# A minibinder interface with a heavy-metal-associated domain

The starting design is a 71-residue minibinder that lays two helices against a heavy-metal-associated domain-containing protein from Xanthomonadaceae.

Target sequence: MEFHVRASRPLPPLAIIEDALLAFDPASVVDLDLVQGLRVNAAIDAAQLVELLNGVGGHVLPDEVEQQPSVCCGGCSG

Starting design: SLSKKERLAQLEKAIAKHTAKASEAAAELKEMAANGEEGSPEFRSKFDYFIKLNEAIETNQKEYDEIRAQL

The predicted pose of the binder on its target:
Amino acid sequence: MEFHVRASRPLPPLAIIEDALLAFDPASVVDLDLVQGLRVNAAIDAAQLVELLNGVGGHVLPDEVEQQPSVCCGGCSG
Amino acid sequence: SLSKKERLAQLEKAIAKHTAKASEAAAELKEMAANGEEGSPEFRSKFDYFIKLNEAIETNQKEYDEIRAQL
């Protein structure tokens, strides 16, 4: 699942977020995009992602996490 | 099942992304070493990150093979 996080408050360093995500799901991928914000691809729920980010010092609200829809059946890649 | 195929696709993406990030980190570590920065905290942090990426790649590959064997 892919998420975009547009926190109103500063996030912890990307390295800290990535380390926590890798500890949760070694297949997690995280990037910081200037337009879309923090992008997360992982086997995680939105609620779990909020808890994870806040656990490492973030101030992320559930409303700030947007789950991205699948573009099509059959694994289109972007 | 659909969830297994989706997990395989995520694992392939993760391996590719982690490999690219590890390659970039390796290049930066090499440059820092050439500049005499091997003892710096910045070098140590980036080296630890490089190690974590390689461990994630290995774990992802093992899970990929396990799921593939179930299909």

All structures and binding changes are computed from modelled interfaces, not measured.

On binder helix 1, Arg7 forms a salt bridge with target Asp25, while Gln10, Leu11, Ala14, Lys17 and His18 line the target's Pro26–Val29 segment. Binder Lys21 reaches target Glu18 and Val30. On helix 2, Tyr49 and Lys52 face the acidic Glu18 and Asp19 of a target helix, and Thr59 and Asn60 meet the target loop around Pro26. Each round modifies the parent sequence, the best design so far, and is compared with it.

## The target loop and adjoining strand

Round 1 combines A14I and Y49N, and predicted binding is greatly reduced. In the parent, Ala14 rests against target Ala27 and Tyr49 hydrogen-bonds to target Glu18. The variant cannot be placed reliably. Isoleucine may crowd the loop, or asparagine may fall short of the glutamate.

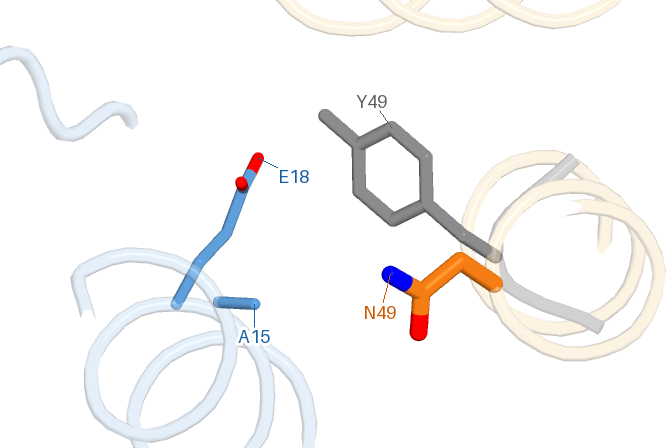
Y49N overlaid on the parent pose near target Ala15 and Glu18, with the old side chain gray, the new one orange and target residues blue. In every panel, a dashed line is a polar contact in that particular model; some don't hold up in repeat predictions, and the text doesn't count them.

In round 2, K17V is predicted to be severely damaging. Binder Lys17 lies against Val29 on a target strand, and with valine no dependable binding mode emerges. A shorter side chain may be insufficient in this background, although the contacts do not show why.

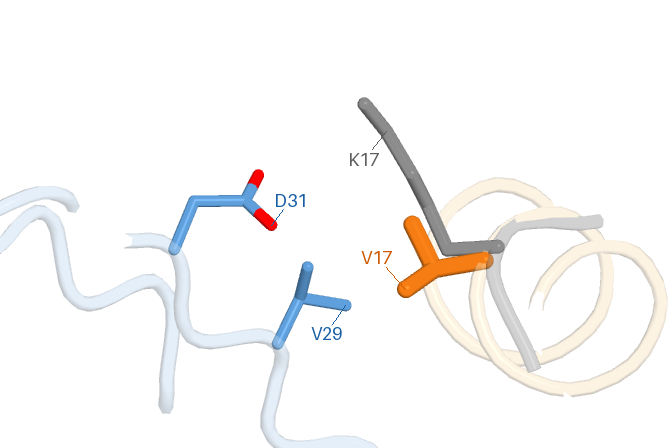
K17V overlaid on the parent pose near target Val29 and Asp31.

Round 3 introduces H18M, which the calculation strongly disfavors. Binder His18 hydrogen-bonds to the backbone of target Pro26 and Ser28. Methionine has no side-chain donor, which plausibly explains why the variant has no well-defined position on the target.

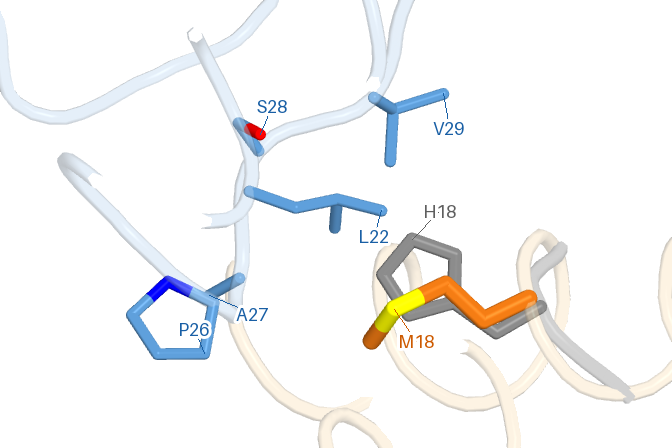
H18M overlaid on the parent pose near target Leu22 and Pro26–Val29.

## The acidic helix and the interface margins

In round 4, F47L and Y49R leave predicted binding essentially unchanged. Binder position 47 makes no lasting contact with either side chain. Arg49 replaces tyrosine's hydrogen bond to target Glu18 with a salt bridge, and both touches target Ala15 and hydrogen-bonds to its backbone. The pair brings no net gain and is not retained.

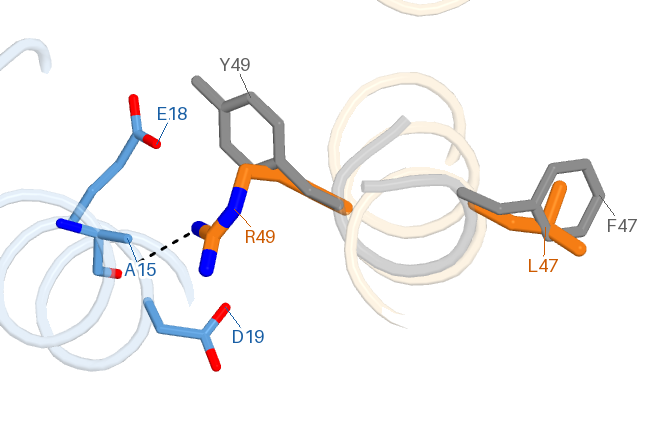
Y49R and F47L with target Ala15, Glu18 and Asp19.

Round 5 combines Q10V, K17V, Y49R and L53Y. The set is predicted to strengthen binding and becomes the parent sequence. Arg49 forms salt bridges with target Glu18 and Asp19, while Tyr53 packs against and hydrogen-bonds to the same glutamate, which leucine only grazes. Val17 keeps the contact with target Val29.

There are losses too. Val10 gives up glutamine's hydrogen bonds to the backbone of target Ala27 and Asn41, and binder His18 and Asn60 lose theirs to target Pro26 and Ala27, respectively. Closer engagement of the acidic helix may outweigh these, but the round isolates no single substitution.

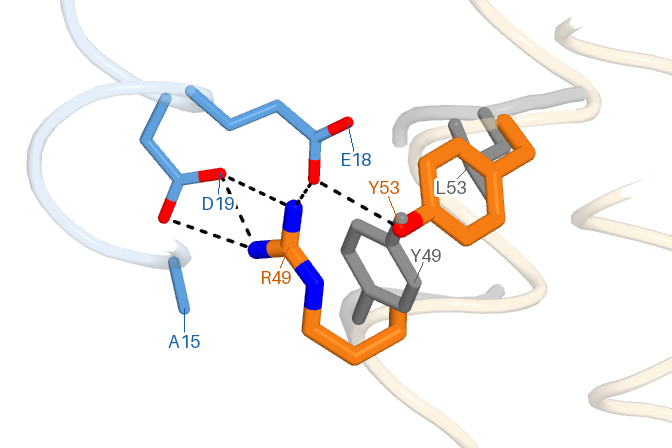
Y49R and L53Y with target Ala15, Glu18 and Asp19.

In round 6, E6V, R7Y, R49K and T59E are predicted to weaken binding sharply, and no reliable complex results. Binder Glu6 has no steady contact, but tyrosine cannot replace the salt bridge from Arg7 to target Asp25. Glutamate also brings charge to where Thr59 rests on target Pro26, and Lys49 may span the acidic pair less well than arginine.

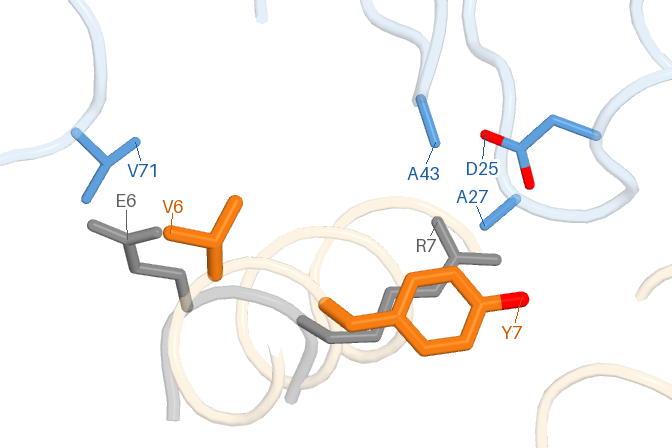
R7Y and E6V overlaid on the parent pose near target Asp25, Ala27 and Ala43.

R44Q, in round 7, is predicted to be tolerated but offers no advantage, so the parent stays. Neither side chain at this helix 2 position consistently reaches the target, suggesting that its charge matters little.

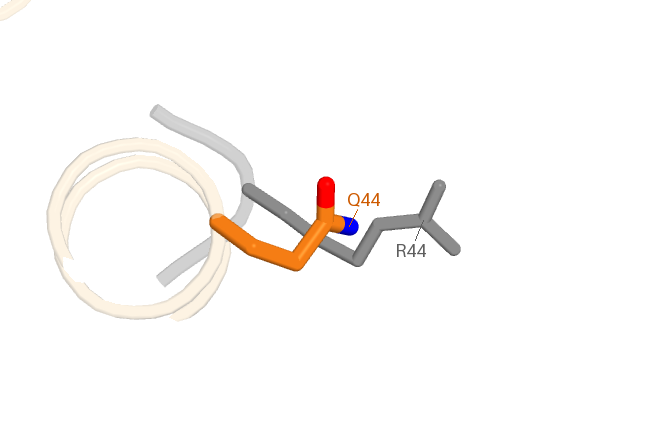
R44Q, with no target residue close enough to draw.

Round 8 pairs K13I with E55Q. Predicted binding is improved, and both are carried forward. Neither position 13 on helix 1 nor position 55 on helix 2 holds a target contact before or after, so the contacts leave the gain unexplained.

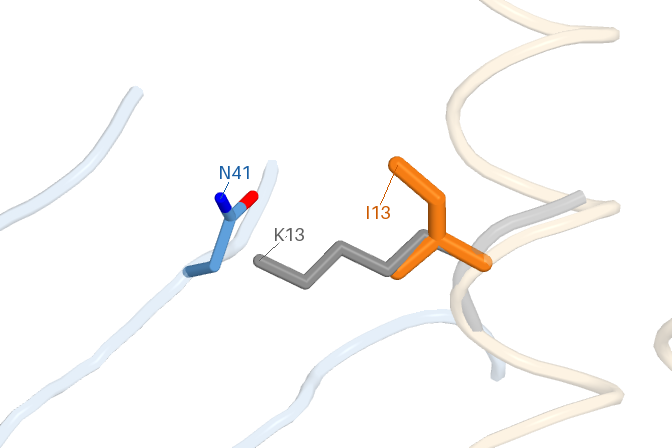
K13I with target Asn41.

## Charged contacts and packing along both binder helices

Round 9 makes R7H, A14F, K21N and N60L, a set strongly disfavored by the calculation. The variant has no trustworthy placement. It removes the side chains that form salt bridges with target Asp25 and Glu18, along with the Asn60 amide that bonds to the backbone of target Pro26. Phenylalanine may also be too bulky against target Ala27.

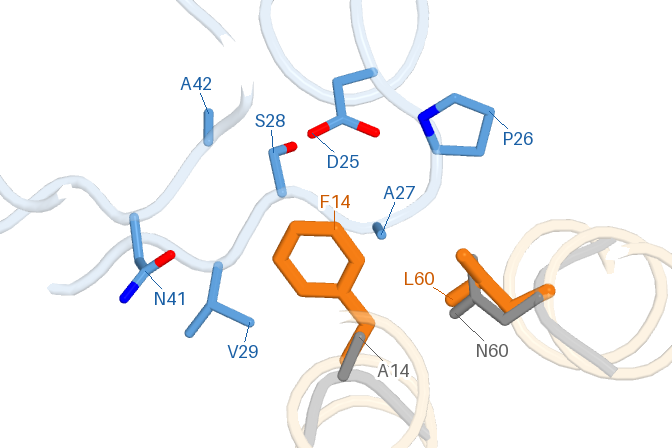
A14F and N60L overlaid on the parent pose near target Asp25–Val29, Asn41 and Ala42.

With K52D in round 10, predicted binding is greatly reduced. Binder Lys52 lies against target Asp19, so aspartate sets one negative charge beside another. Repulsion is a likely reason that the model no longer settles on a complex.

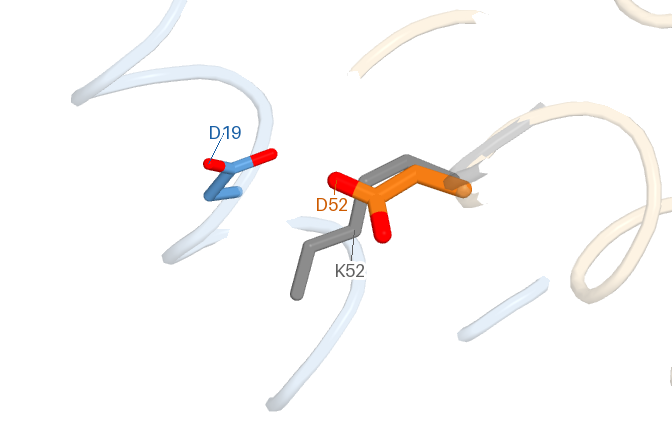
K52D overlaid on the parent pose near target Asp19.

Round 11 combines A14G, K21N, R49T and N60E and is predicted to be highly damaging, with no clear bound arrangement. Asparagine and threonine cannot reproduce the salt bridges from Lys21 and Arg49 to the target's acidic helix. Glycine removes the methyl group facing target Ala27 and may loosen helix 1, while Glu60 lacks asparagine's hydrogen-bond donor. Any of these could contribute.

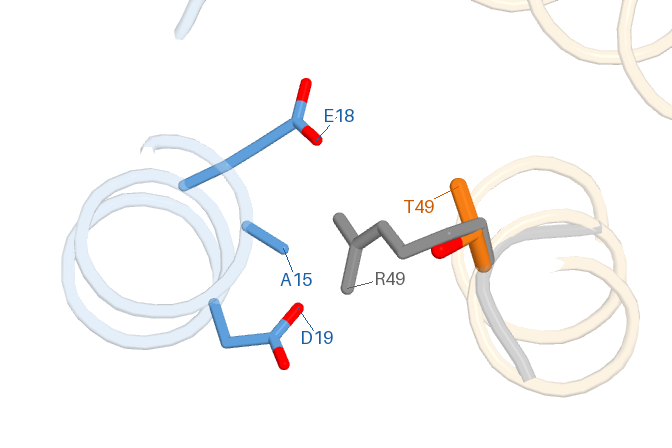
R49T overlaid on the parent pose near target Ala15, Glu18 and Asp19.

Round 12 restores a starting residue through V17K, which is predicted to weaken binding. Both side chains touch target Val29, and nonpolar valine may be its better partner here. Round 2 gives the opposite preference, so the value of Val17 appears to depend on the other substitutions present.

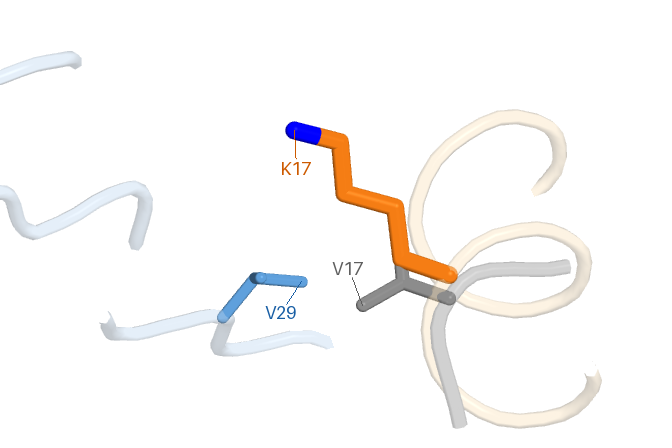
V17K with target Val29.

In round 13, the calculation heavily disfavors R7Y, A14E, R49K and A56L, and the variant's position is uncertain. Tyrosine again removes the charge paired with target Asp25, and glutamate puts a larger, charged group against target Ala27. Leucine adds bulk where binder Ala56 just brushes target Leu22 and Pro26. These effects cannot be separated from that of Lys49.

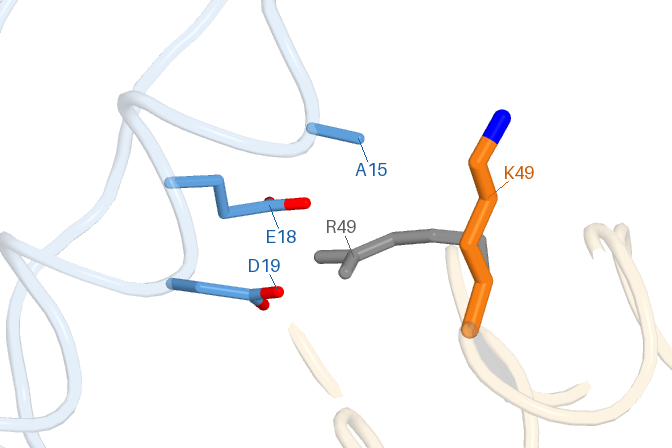
R49K overlaid on the parent pose near target Ala15, Glu18 and Asp19.

Round 14 tests R49I alone, and predicted binding is sharply reduced. Isoleucine only skims target Ala15 and forfeits the salt bridges to target Glu18 and Asp19. Elsewhere, Arg7 loses its bridge to target Asp25, and Lys21 its hydrogen bond to target Val30. New packing by binder Tyr53 and Asn60 does not compensate, suggesting that Arg49 helps position the wider interface.

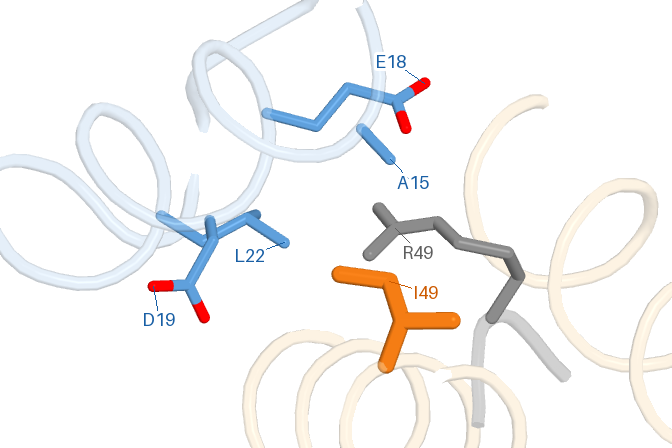
R49I with target Ala15, Glu18, Asp19 and Leu22.

## The alanine patch and the surroundings of target Glu18

V10L, in round 15, is predicted to be advantageous and enters the parent sequence. Valine scarcely reaches target Ala27, whereas leucine nestles against target Ala27, Ala42 and Ala43. Its extra length probably lets it cover this small nonpolar patch. Binder His18 also shifts its packing from target Ala27 to Val29.

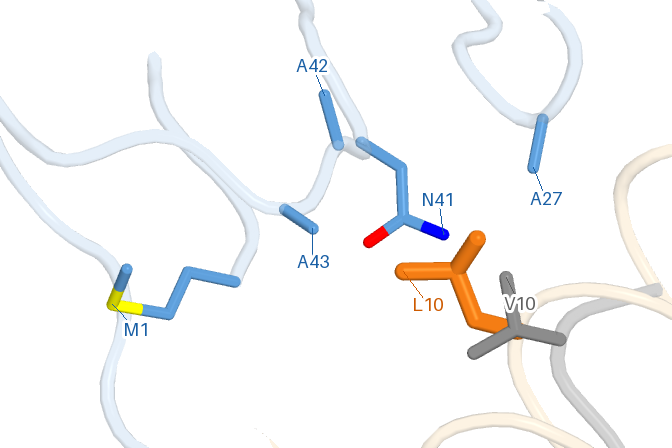
V10L with target Met1, Ala27 and Asn41–Ala43.

Round 16 introduces K21Y. Predicted binding is about unchanged, and the parent is kept. Tyrosine preserves the hydrogen bond to the backbone of target Val30 but loses the salt bridge to target Glu18. Added contacts from binder Asn60 to target Pro26 and Ala27 may offset that loss.

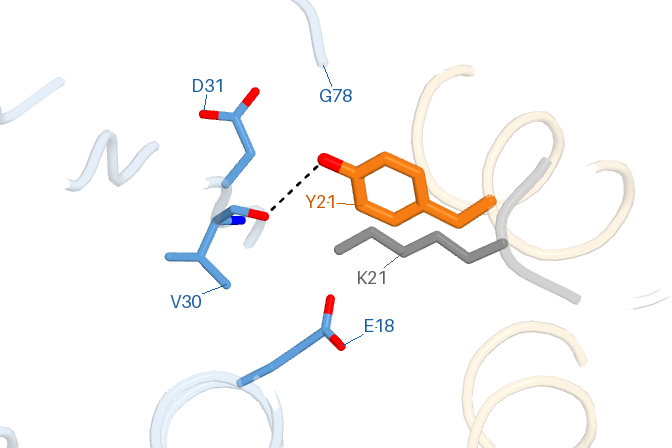
K21Y with target Glu18, Val30 and Asp31.

In round 17, R49Y is disfavored by the calculation. Tyrosine makes only glancing contact with target Glu18, in place of arginine's salt bridges and its packing against target Ala15. Binder Lys21 also loses its bridge to that glutamate, and His18 its contact with target Val29. Gains by binder Tyr53 and Asn60 appear insufficient to replace the charge pairing.

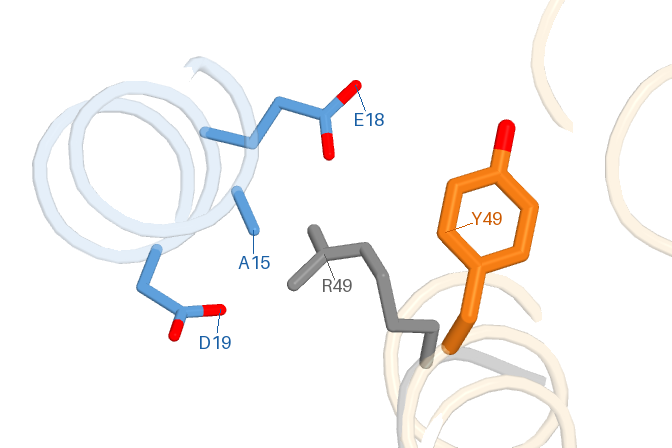
R49Y with target Ala15, Glu18 and Asp19.

## The whole interface

The best design is the round 15 variant, which carries Q10L, K13I, K17V, Y49R, L53Y and E55Q relative to the start. Its predicted binding is greatly improved over the starting design, and its interface is modelled with confidence.

Final design: SLSKKERLALLEIAIAVHTAKASEAAAELKEMAANGEEGSPEFRSKFDRFIKYNQAIETNQKEYDEIRAQL

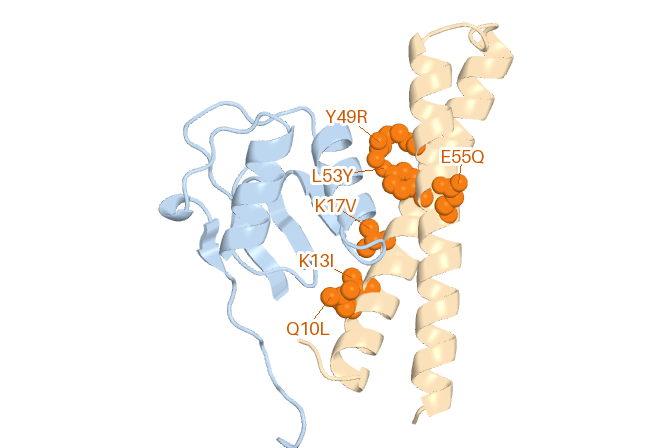
The final complex, with the target pale blue, the binder pale orange and side chains that differ from the start as orange spheres.

Opposite target Glu18 and Asp19, the predictions favor long, positive side chains, namely binder Arg49 and Lys52, accompanied by a hydrogen-bonding Tyr53. Binder position 21 accepts lysine or tyrosine, both of which reach the backbone of target Val30. The target's alanine patch suits leucine better than valine at position 10. Valine is preferred at position 17, against target Val29, but only in the later background.

Along the target loop, the favored design keeps Arg7 paired with target Asp25, a small Ala14 against target Ala27, Thr59 against target Pro26, and His18 and Asn60 as backbone hydrogen-bond partners. Of these binder residues, only His18 is tested alone.

The predictions argue against an acidic residue at binder position 52, isoleucine or tyrosine in place of Arg49 in the improved interface, and methionine at position 18. Every combination that replaces Arg7 or Ala14 is also strongly disfavored, although neither position can be singled out as the cause.